# Substitutions in a nanobody against acetolactate synthase

The target is acetolactate synthase from Rhodobacterales, possibly a single domain of it: MARAGEGRLRRAPARLGASLAVALASGAAAAGAQEMPAVPPALPSGQQVVPLDMALERQGDGQVWLVLRYLAPRIARETGDLGFDDVIADLDALCAGPGLVAAAQAEATGPAPDQIVVTLMDRPVPRGATDPGATLFIEAYIPGPEGCTWP

The starting binder is a nanobody of 122 residues: QVQLVESGGGSAQPGGSLRLSCAVSGSRRGILLMGWFRQAPGKQRELVARIITIGGTINYADSVKGRFTISRDNGWNTVYLQSNSLKPEDSAVYYCNVGRNFSLDNEEGNYWGQGTQVTVSS

Predicted complex (target, then binder):
């Protein structure tokens, strides 16, 4: 007979399984930094960013988003020197380069992504989480023959 | 600059419904948050519903869970609030809000509409 553990359910913070589960039962679906296409050698702002991960995520409306996430310490509000206007072109470049490459790779094995979402973070923030101390800059794009266009 | 224009407010009976819309125009680059807040006379502005664009997480105030639904179009041009089962305590000015960061006290990157009045008769 099992011991009655009175709801030993400590609220472990929700493990970000949501992204990973959506990123696919199929192999290679959840991709870490090593699987990401190369970052352009020179981003327009001059910053260096560190690939974190990418994933295909289905949205509530059925859209499929290809999400690429990068660490960008220089956007931190307290210690960094780059704001959104400084990095908007970096976001564009990350979509046009590694974003489109990753979208083509995804299309080869499944449905083409409806959007590419590029995220810069000054520190890792789980998908969907809110962290008031963190800085995230994000942009969404529609991939197509003309490259990355803004929705 | 981002411009936000709310519509769909008005009067309702208890138990009724209203659908609020917010047209988003201007420089919409980098929007991280889209949502609705409300303010009744003499009270502080409070969150009603919010979408975090990365991951699509939606947060609702406890007082509206199960009754209100936030949504947006795929082009990020419009955010909606479907408000069902309205109660007199839902009476307030409803504001559309979009932001490029999580902080609401930042004058940069945090944009508000002019508001639309919702009045639910008692």
């Amino acid at each position: 007979m099992a011991r009655a553990g009175e709801g030993r359910l400590r609220r472990a913070p929700a493990r970000l399984g949501a992204s990973l589960a959506v990123a696919l039962a199929s192999g290679a679906a959840a991709a870490g930094a090593q699987e990401m296409p190369a970052v352009p050698p020179a981003l327009p702002s001059g910053q260096q960013v560190v690939p974190l991960d990418m994933a295909l995520e289905r949205q509530g409306d059925g859209q499929v988003w290809l999400v690429l996430r990068y660490l960008a310490p220089r956007i931190a509000r307290e210690t960094g020197d780059l704001g959104f206007d400084d990095v908007i072109a970096d976001l564009d470049a990350l979509c046009a380069g590694p974003g489109l490459v990753a979208a083509a790779q995804a299309e080869a094995t499944g449905p083409a992504p409806d959007q590419i979402v590029v995220t810069l973070m000054d520190r890792p923030v789980p998908r969907g989480a809110t962290d008031p101390g963190a800085t995230l800059f994000i942009e969404a794009y529609i991939p197509g023959p003309e490259g990355c266009t803004w929705p | 600059q981002v411009q936000l224009v709310e519509s769909g407010g008005g009067s309702a009976q208890p138990g009724g419904s209203l659908r609020l819309s917010c047209a988003v125009s201007g420089s919409r680059r980098g929007i991280l948050l889209m949502g609705w807040f409300r303010q009744a006379p003499g009270k502080q502005r409070e969150l009603v519903a919010r979408i975090i664009t990365i991951g699509g997480t939606i947060n609702y105030a406890d007082s509206v869970k199960g009754r209100f639904t936030i949504s947006r179009d795929n082009g990020w041009n419009t955010v909606y609030l479907q408000s069902n089962s309205l109660k007199p305590e839902d009476s307030a000015v409803y504001y559309c809000n979009v932001g490029r960061n999580f902080s609401l006290d930042n004058e940069e990157g945090n944009y508000w509409g002019q508001g639309t009045q919702v009045t639910v008769s008692s």

The target site spans strands bearing hydrophobic W65, V67, V117, L136 and I138 alongside acidic E57 and E139. Helices contribute F84, I88 and D92, and loops add R77, T130, D131 and W150, among others.

All structures and outcomes here are computed predictions that have not been checked by measurement. Residues are numbered sequentially along each chain, without an antibody numbering scheme. Each round is compared with the reference, the best design so far. At first this is the starting nanobody, which the model cannot place reliably on the target.

## Round 1: R28K and G30S

What happens when the binder's first binding loop, CDR1, takes R28K and G30S?

Prediction: The pair underperforms in silico and is dropped. Lysine keeps the positive charge and serine reduces backbone freedom, but with neither design reliably placed, no contact explains the result.

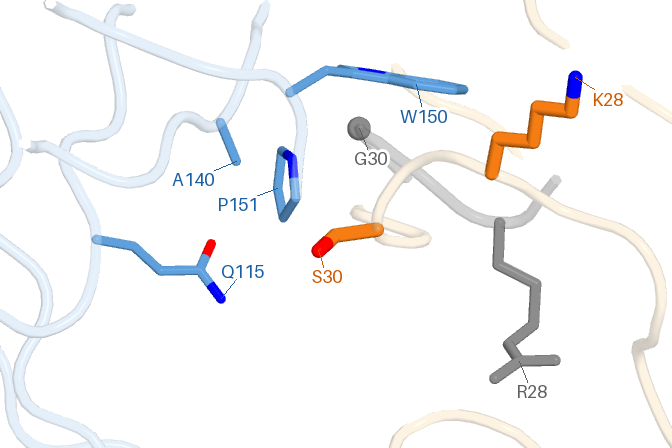
An overlay shows R28K and G30S, old side chains gray and new ones orange, with target Q115, A140, W150 and P151 in blue. These views use one predicted model apiece and draw its polar contacts as dashes; a bond that most other predictions lack is treated as absent in the text.

## Round 2: N106W

What does N106W do in the binder's CDR3?

Prediction: It is predicted to be neutral, so the reference stays. Trading a small amide for a large aromatic ring leaves the binder's position unresolved.

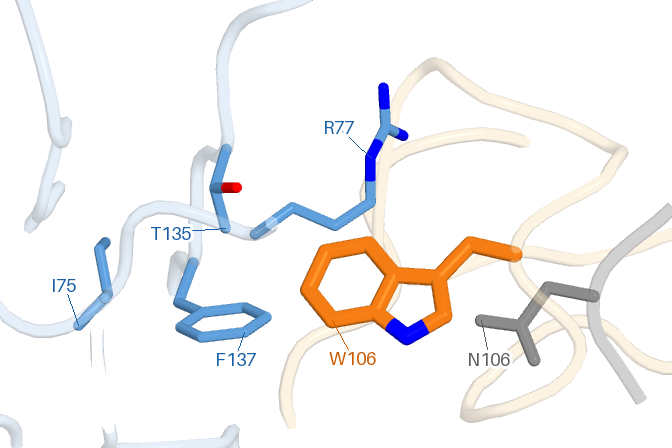
N106W is shown with target I75, R77, T135 and F137.

## Round 3: R29P and L32F

How does CDR1 respond to R29P with L32F?

Prediction: The variant is less likely to bind, by the model, and is set aside. Proline constrains the backbone and phenylalanine adds bulk, but there is no dependable geometry, and their effects cannot be separated.

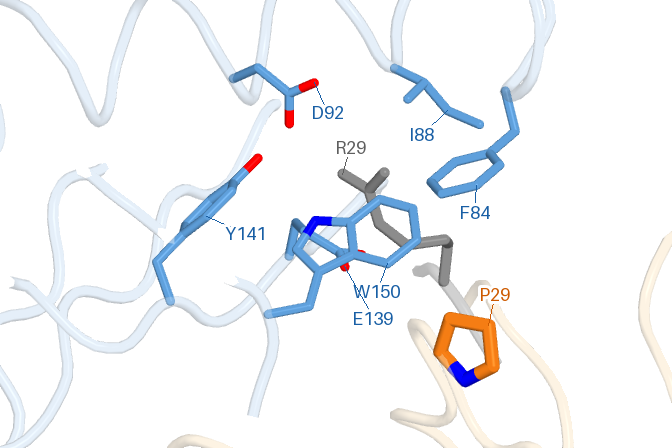
R29P appears with target F84, I88, D92 and E139.

## Round 4: G30A and R100Y

What follows from G30A in CDR1 and R100Y in CDR3?

Prediction: Together they are predicted to be deleterious, and neither is kept. One loop gains a methyl group and the other exchanges a charge for a ring. Placement remains uncertain, leaving the cause open.

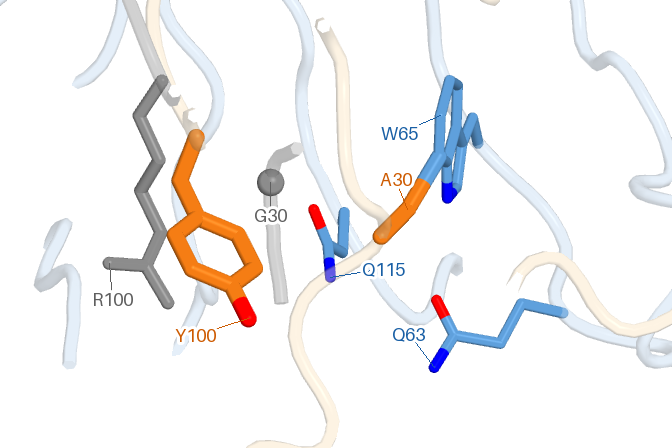
An overlay shows G30A and R100Y with target Q63, W65 and Q115.

## Round 5: R29W

How does R29W fare in CDR1?

Prediction: It underperforms the reference in silico and is discarded. A broad, rigid ring replaces a flexible cation, with no trustworthy contacts to interpret.

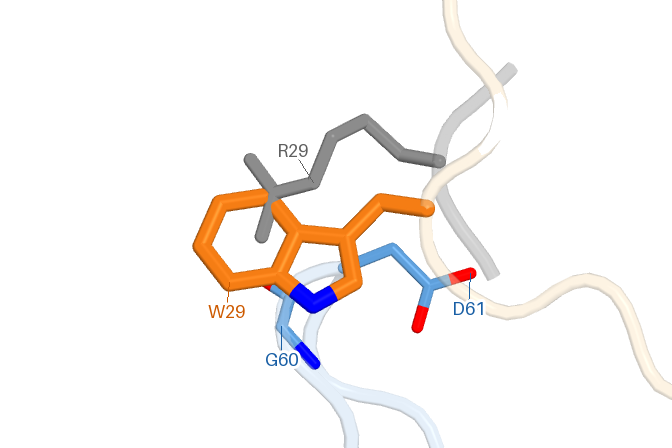
An overlay shows R29W with target G60 and D61.

## Round 6: T57Q

What is the effect of T57Q in the binder's CDR2?

Prediction: The modelled interaction is about the same, and T57 stays. Glutamine offers a longer polar side chain, but the binder still finds no settled orientation.

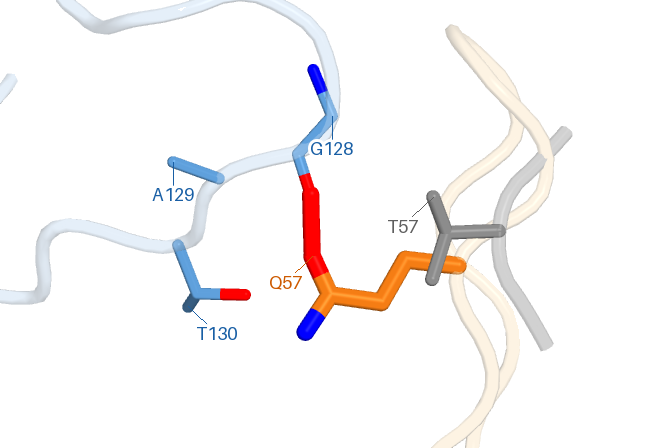
T57Q is drawn with target G128, A129 and T130.

## Round 7: R29K and L32V

What do R29K and L32V do together in CDR1?

Prediction: By the model, binding becomes less likely, so the reference stands. Both substitutions shorten a side chain while preserving its character, and the structures are too uncertain to explain the loss.

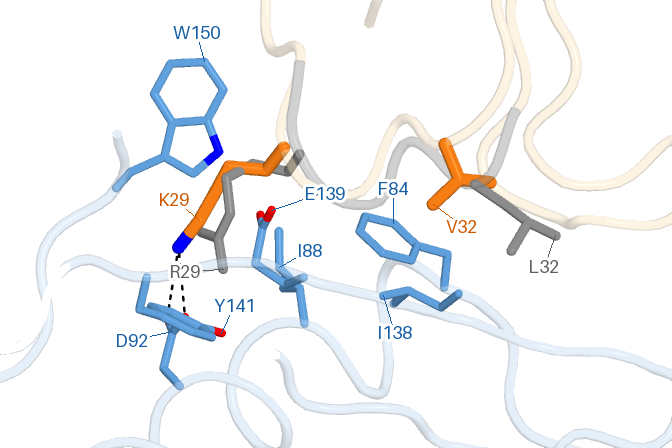
R29K and L32V appear with target F84, D92, I138 and E139.

## Round 8: R29M

How does the binder fare with R29M?

Prediction: This CDR1 substitution is predicted to be deleterious and is dropped. Methionine retains much of arginine's reach without its charge, and again no reliable interface emerges.

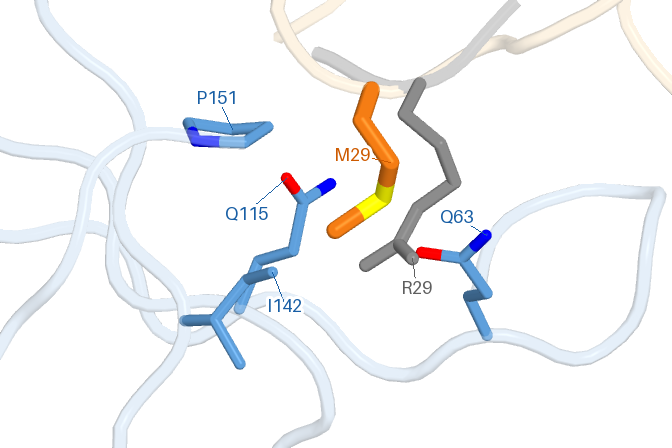
An overlay shows R29M with target Q63, Q115, I142 and P151.

## Round 9: R29T and T53M

What happens with R29T in CDR1 and T53M in CDR2?

Prediction: The variant is far more likely to bind, by the model, and becomes the reference. The binder now has a defined position, with its T29 resting against target F84 and its M53 grazing target W65.

Threonine's compact, branched side chain may fit beside the F84 ring better than arginine, while methionine extends a nonpolar surface toward W65. Neither substitution is tried alone, so the gain belongs to the pair.

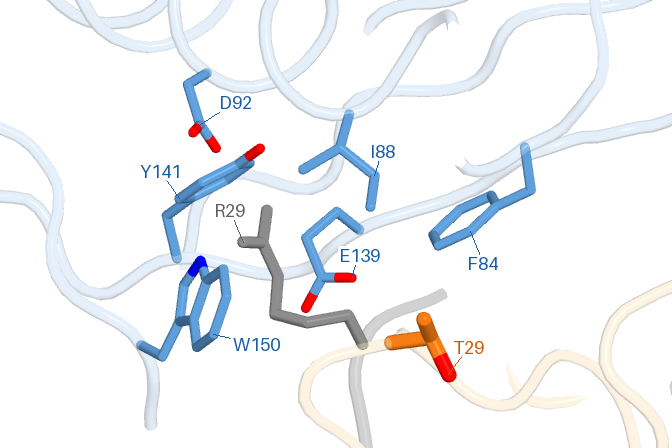
R29T is shown with target F84, I88, D92 and E139.

## Round 10: F102L

What does F102L do in CDR3?

Prediction: The modelled interaction gets much weaker, and F102 is retained. In the reference, its ring lies against target T130, D131 and L136, whereas the leucine variant cannot be placed reliably. Leucine is also hydrophobic, which suggests that this patch needs the reach or flat face of the ring.

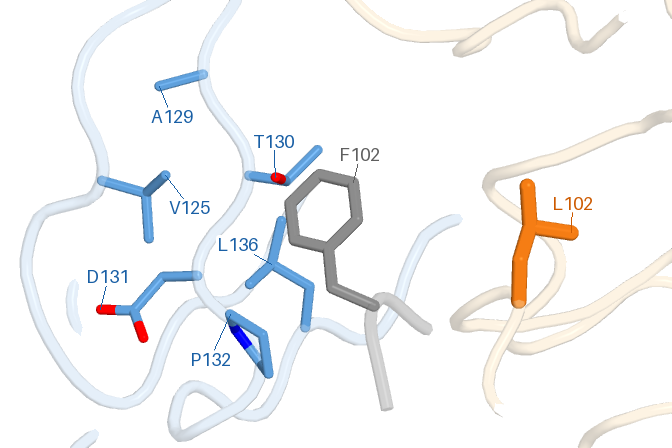
An overlay shows F102L with target V125, T130, D131 and L136.

## Round 11: N106W

How does N106W fare in CDR3 on the current reference?

Prediction: It is predicted to be beneficial and is carried forward. Binder N106 has no consistent partner, while W106 reaches target R77, G133 and T135. A broad indole ring can cover loop surface and pairs well with arginine.

The same substitution is neutral in round 2, so its value probably depends on the rest of the binder already being seated.

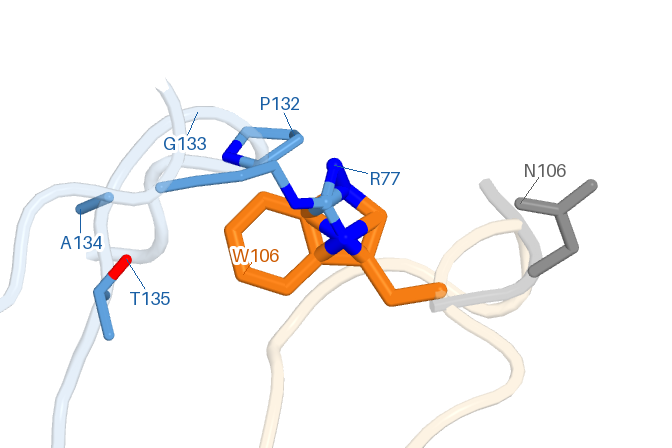
N106W appears with target R77, P132, G133 and T135.

## Round 12: G30V

What is the effect of G30V in CDR1?

Prediction: The variant greatly underperforms in silico and is discarded. Binder G30 makes a backbone hydrogen bond to target E139, and with valine the binder loses its defined position. A branched side chain may crowd this close approach or disfavor the backbone shape it requires.

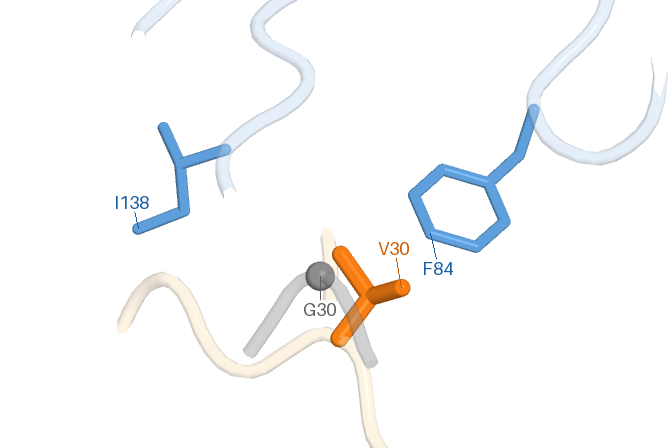
An overlay shows G30V with target F84 and I138.

## Round 13: G30R

What about G30R at the same position?

Prediction: Binding is far less likely, by the model, so G30 stays. Arginine could in principle pair with target E139, yet the arrangement containing glycine's backbone hydrogen bond gives way to an uncertain one. Similar results from such different side chains suggest a need for glycine's small size or flexibility.

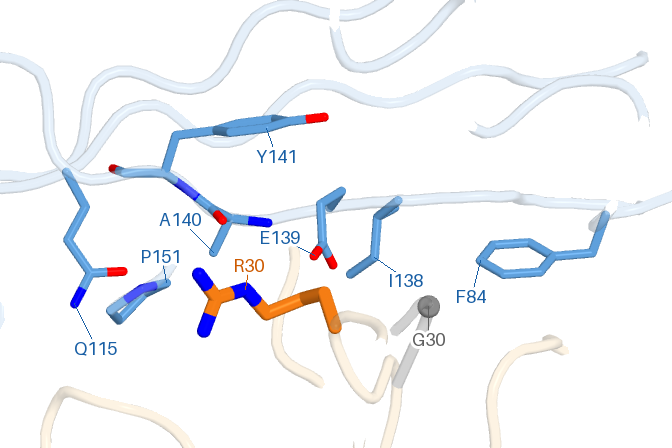
An overlay shows G30R with target F84, I138, E139 and Y141.

## Round 14: I54V

How does CDR2 respond to I54V?

Prediction: The substitution is predicted to be neutral and is not adopted. Binder I54 nestles among target V67, V117, T119 and I138, and the shorter valine keeps only V67.

Elsewhere, binder R28 gains a salt bridge to target E139, while binder W106 loses touch with target T135. These shifts may offset one another, so the lost packing is not necessarily worthless.

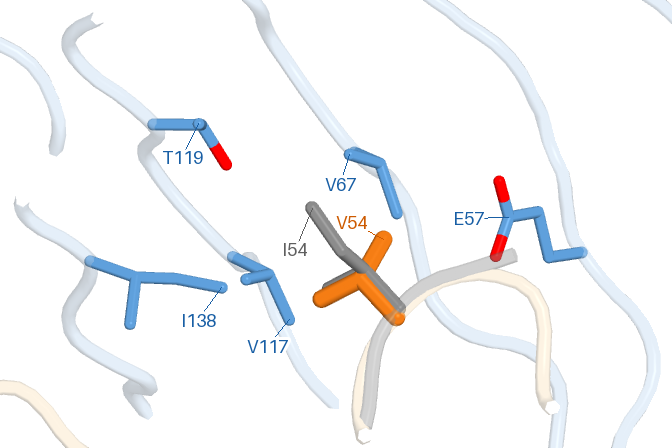
I54V is drawn with target E57, V67, V117, T119 and I138.

## Round 15: I31R

What follows from I31R in CDR1?

Prediction: The modelled interaction gets stronger, and this variant becomes the reference. Both isoleucine and arginine only brush target I138, so direct contact does not explain the gain. Binder R100 in CDR3 newly leans on target F137, which suggests an indirect effect on how the loops sit.

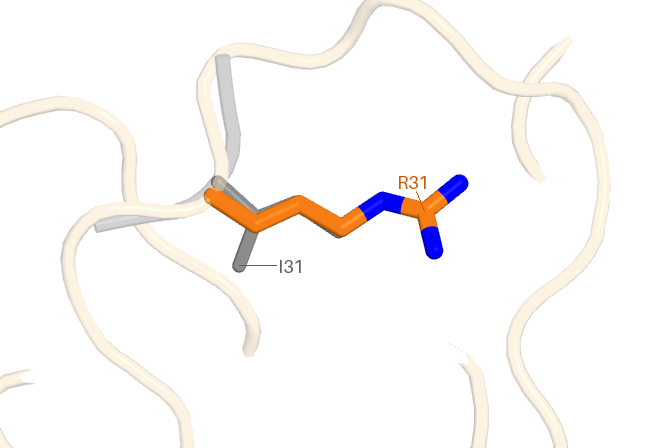
I31R is shown with no target residue near enough to draw.

## Round 16: R28L

What does R28L do in CDR1?

Prediction: It is predicted to be strongly deleterious, and R28 is kept. This arginine forms salt bridges with target D92 and E139 and lies against E139 and W150. With leucine, the model no longer settles on a placement. Leucine cannot pair with those acids, so the lost charge pairing is a likely cause.

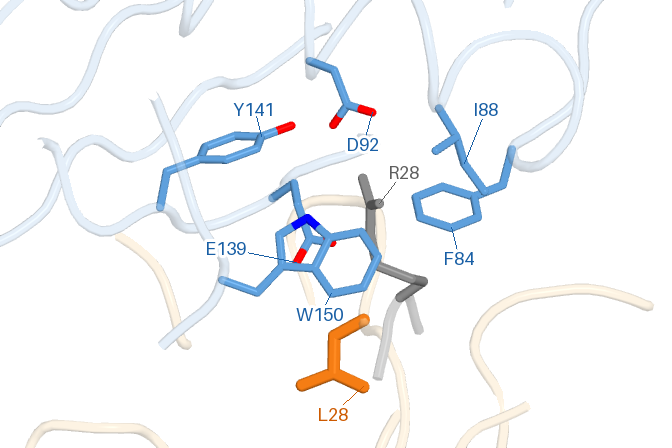
An overlay shows R28L with target F84, D92, E139 and W150.

## The design with R29T, I31R, T53M and N106W

The best design overall far outperforms the start in silico and has a confidently predicted interface: QVQLVESGGGSAQPGGSLRLSCAVSGSRTGRLLMGWFRQAPGKQRELVARIIMIGGTINYADSVKGRFTISRDNGWNTVYLQSNSLKPEDSAVYYCNVGRNFSLDWEEGNYWGQGTQVTVSS

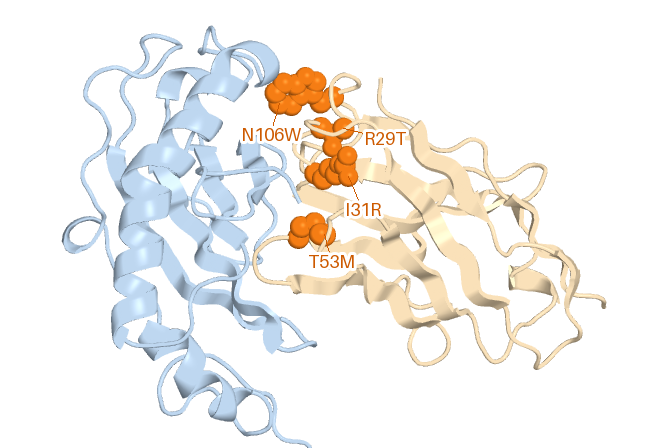
The whole complex shows the target in pale blue and the binder in pale orange, with R29T, I31R, T53M and N106W as orange spheres.

## What this target wants from a binder

In CDR1, the predictions favor a long, positive side chain at binder position 28, facing target D92 and E139, and glycine at 30. Hydrophobic L32 covers target L136 and I138. R31 appears to help indirectly, and T29 is supported only in combination with M53 in CDR2.

In CDR3, they favor large aromatic rings: F102 against target V125, T130, D131 and L136, and W106 against target R77. Binder R100 lies along target F84 and F137, and the small S103 meets target P132.

In CDR2, position 54 accepts isoleucine or valine beside target V67. Binder G55 hydrogen-bonds through its backbone to target E57, and binder T57 bonds to the backbone of target G128.

The framework also takes part, although no round tests it. Binder R72 and N74 hydrogen-bond to target Q59 and D61 respectively, and binder W76 sits among target W65, V117, I138 and A140.

The predictions argue against replacing binder R28 or F102 with leucine, and against valine or arginine at G30. On this interface, they favor keeping the charge pairing, the glycine and the aromatic packing together.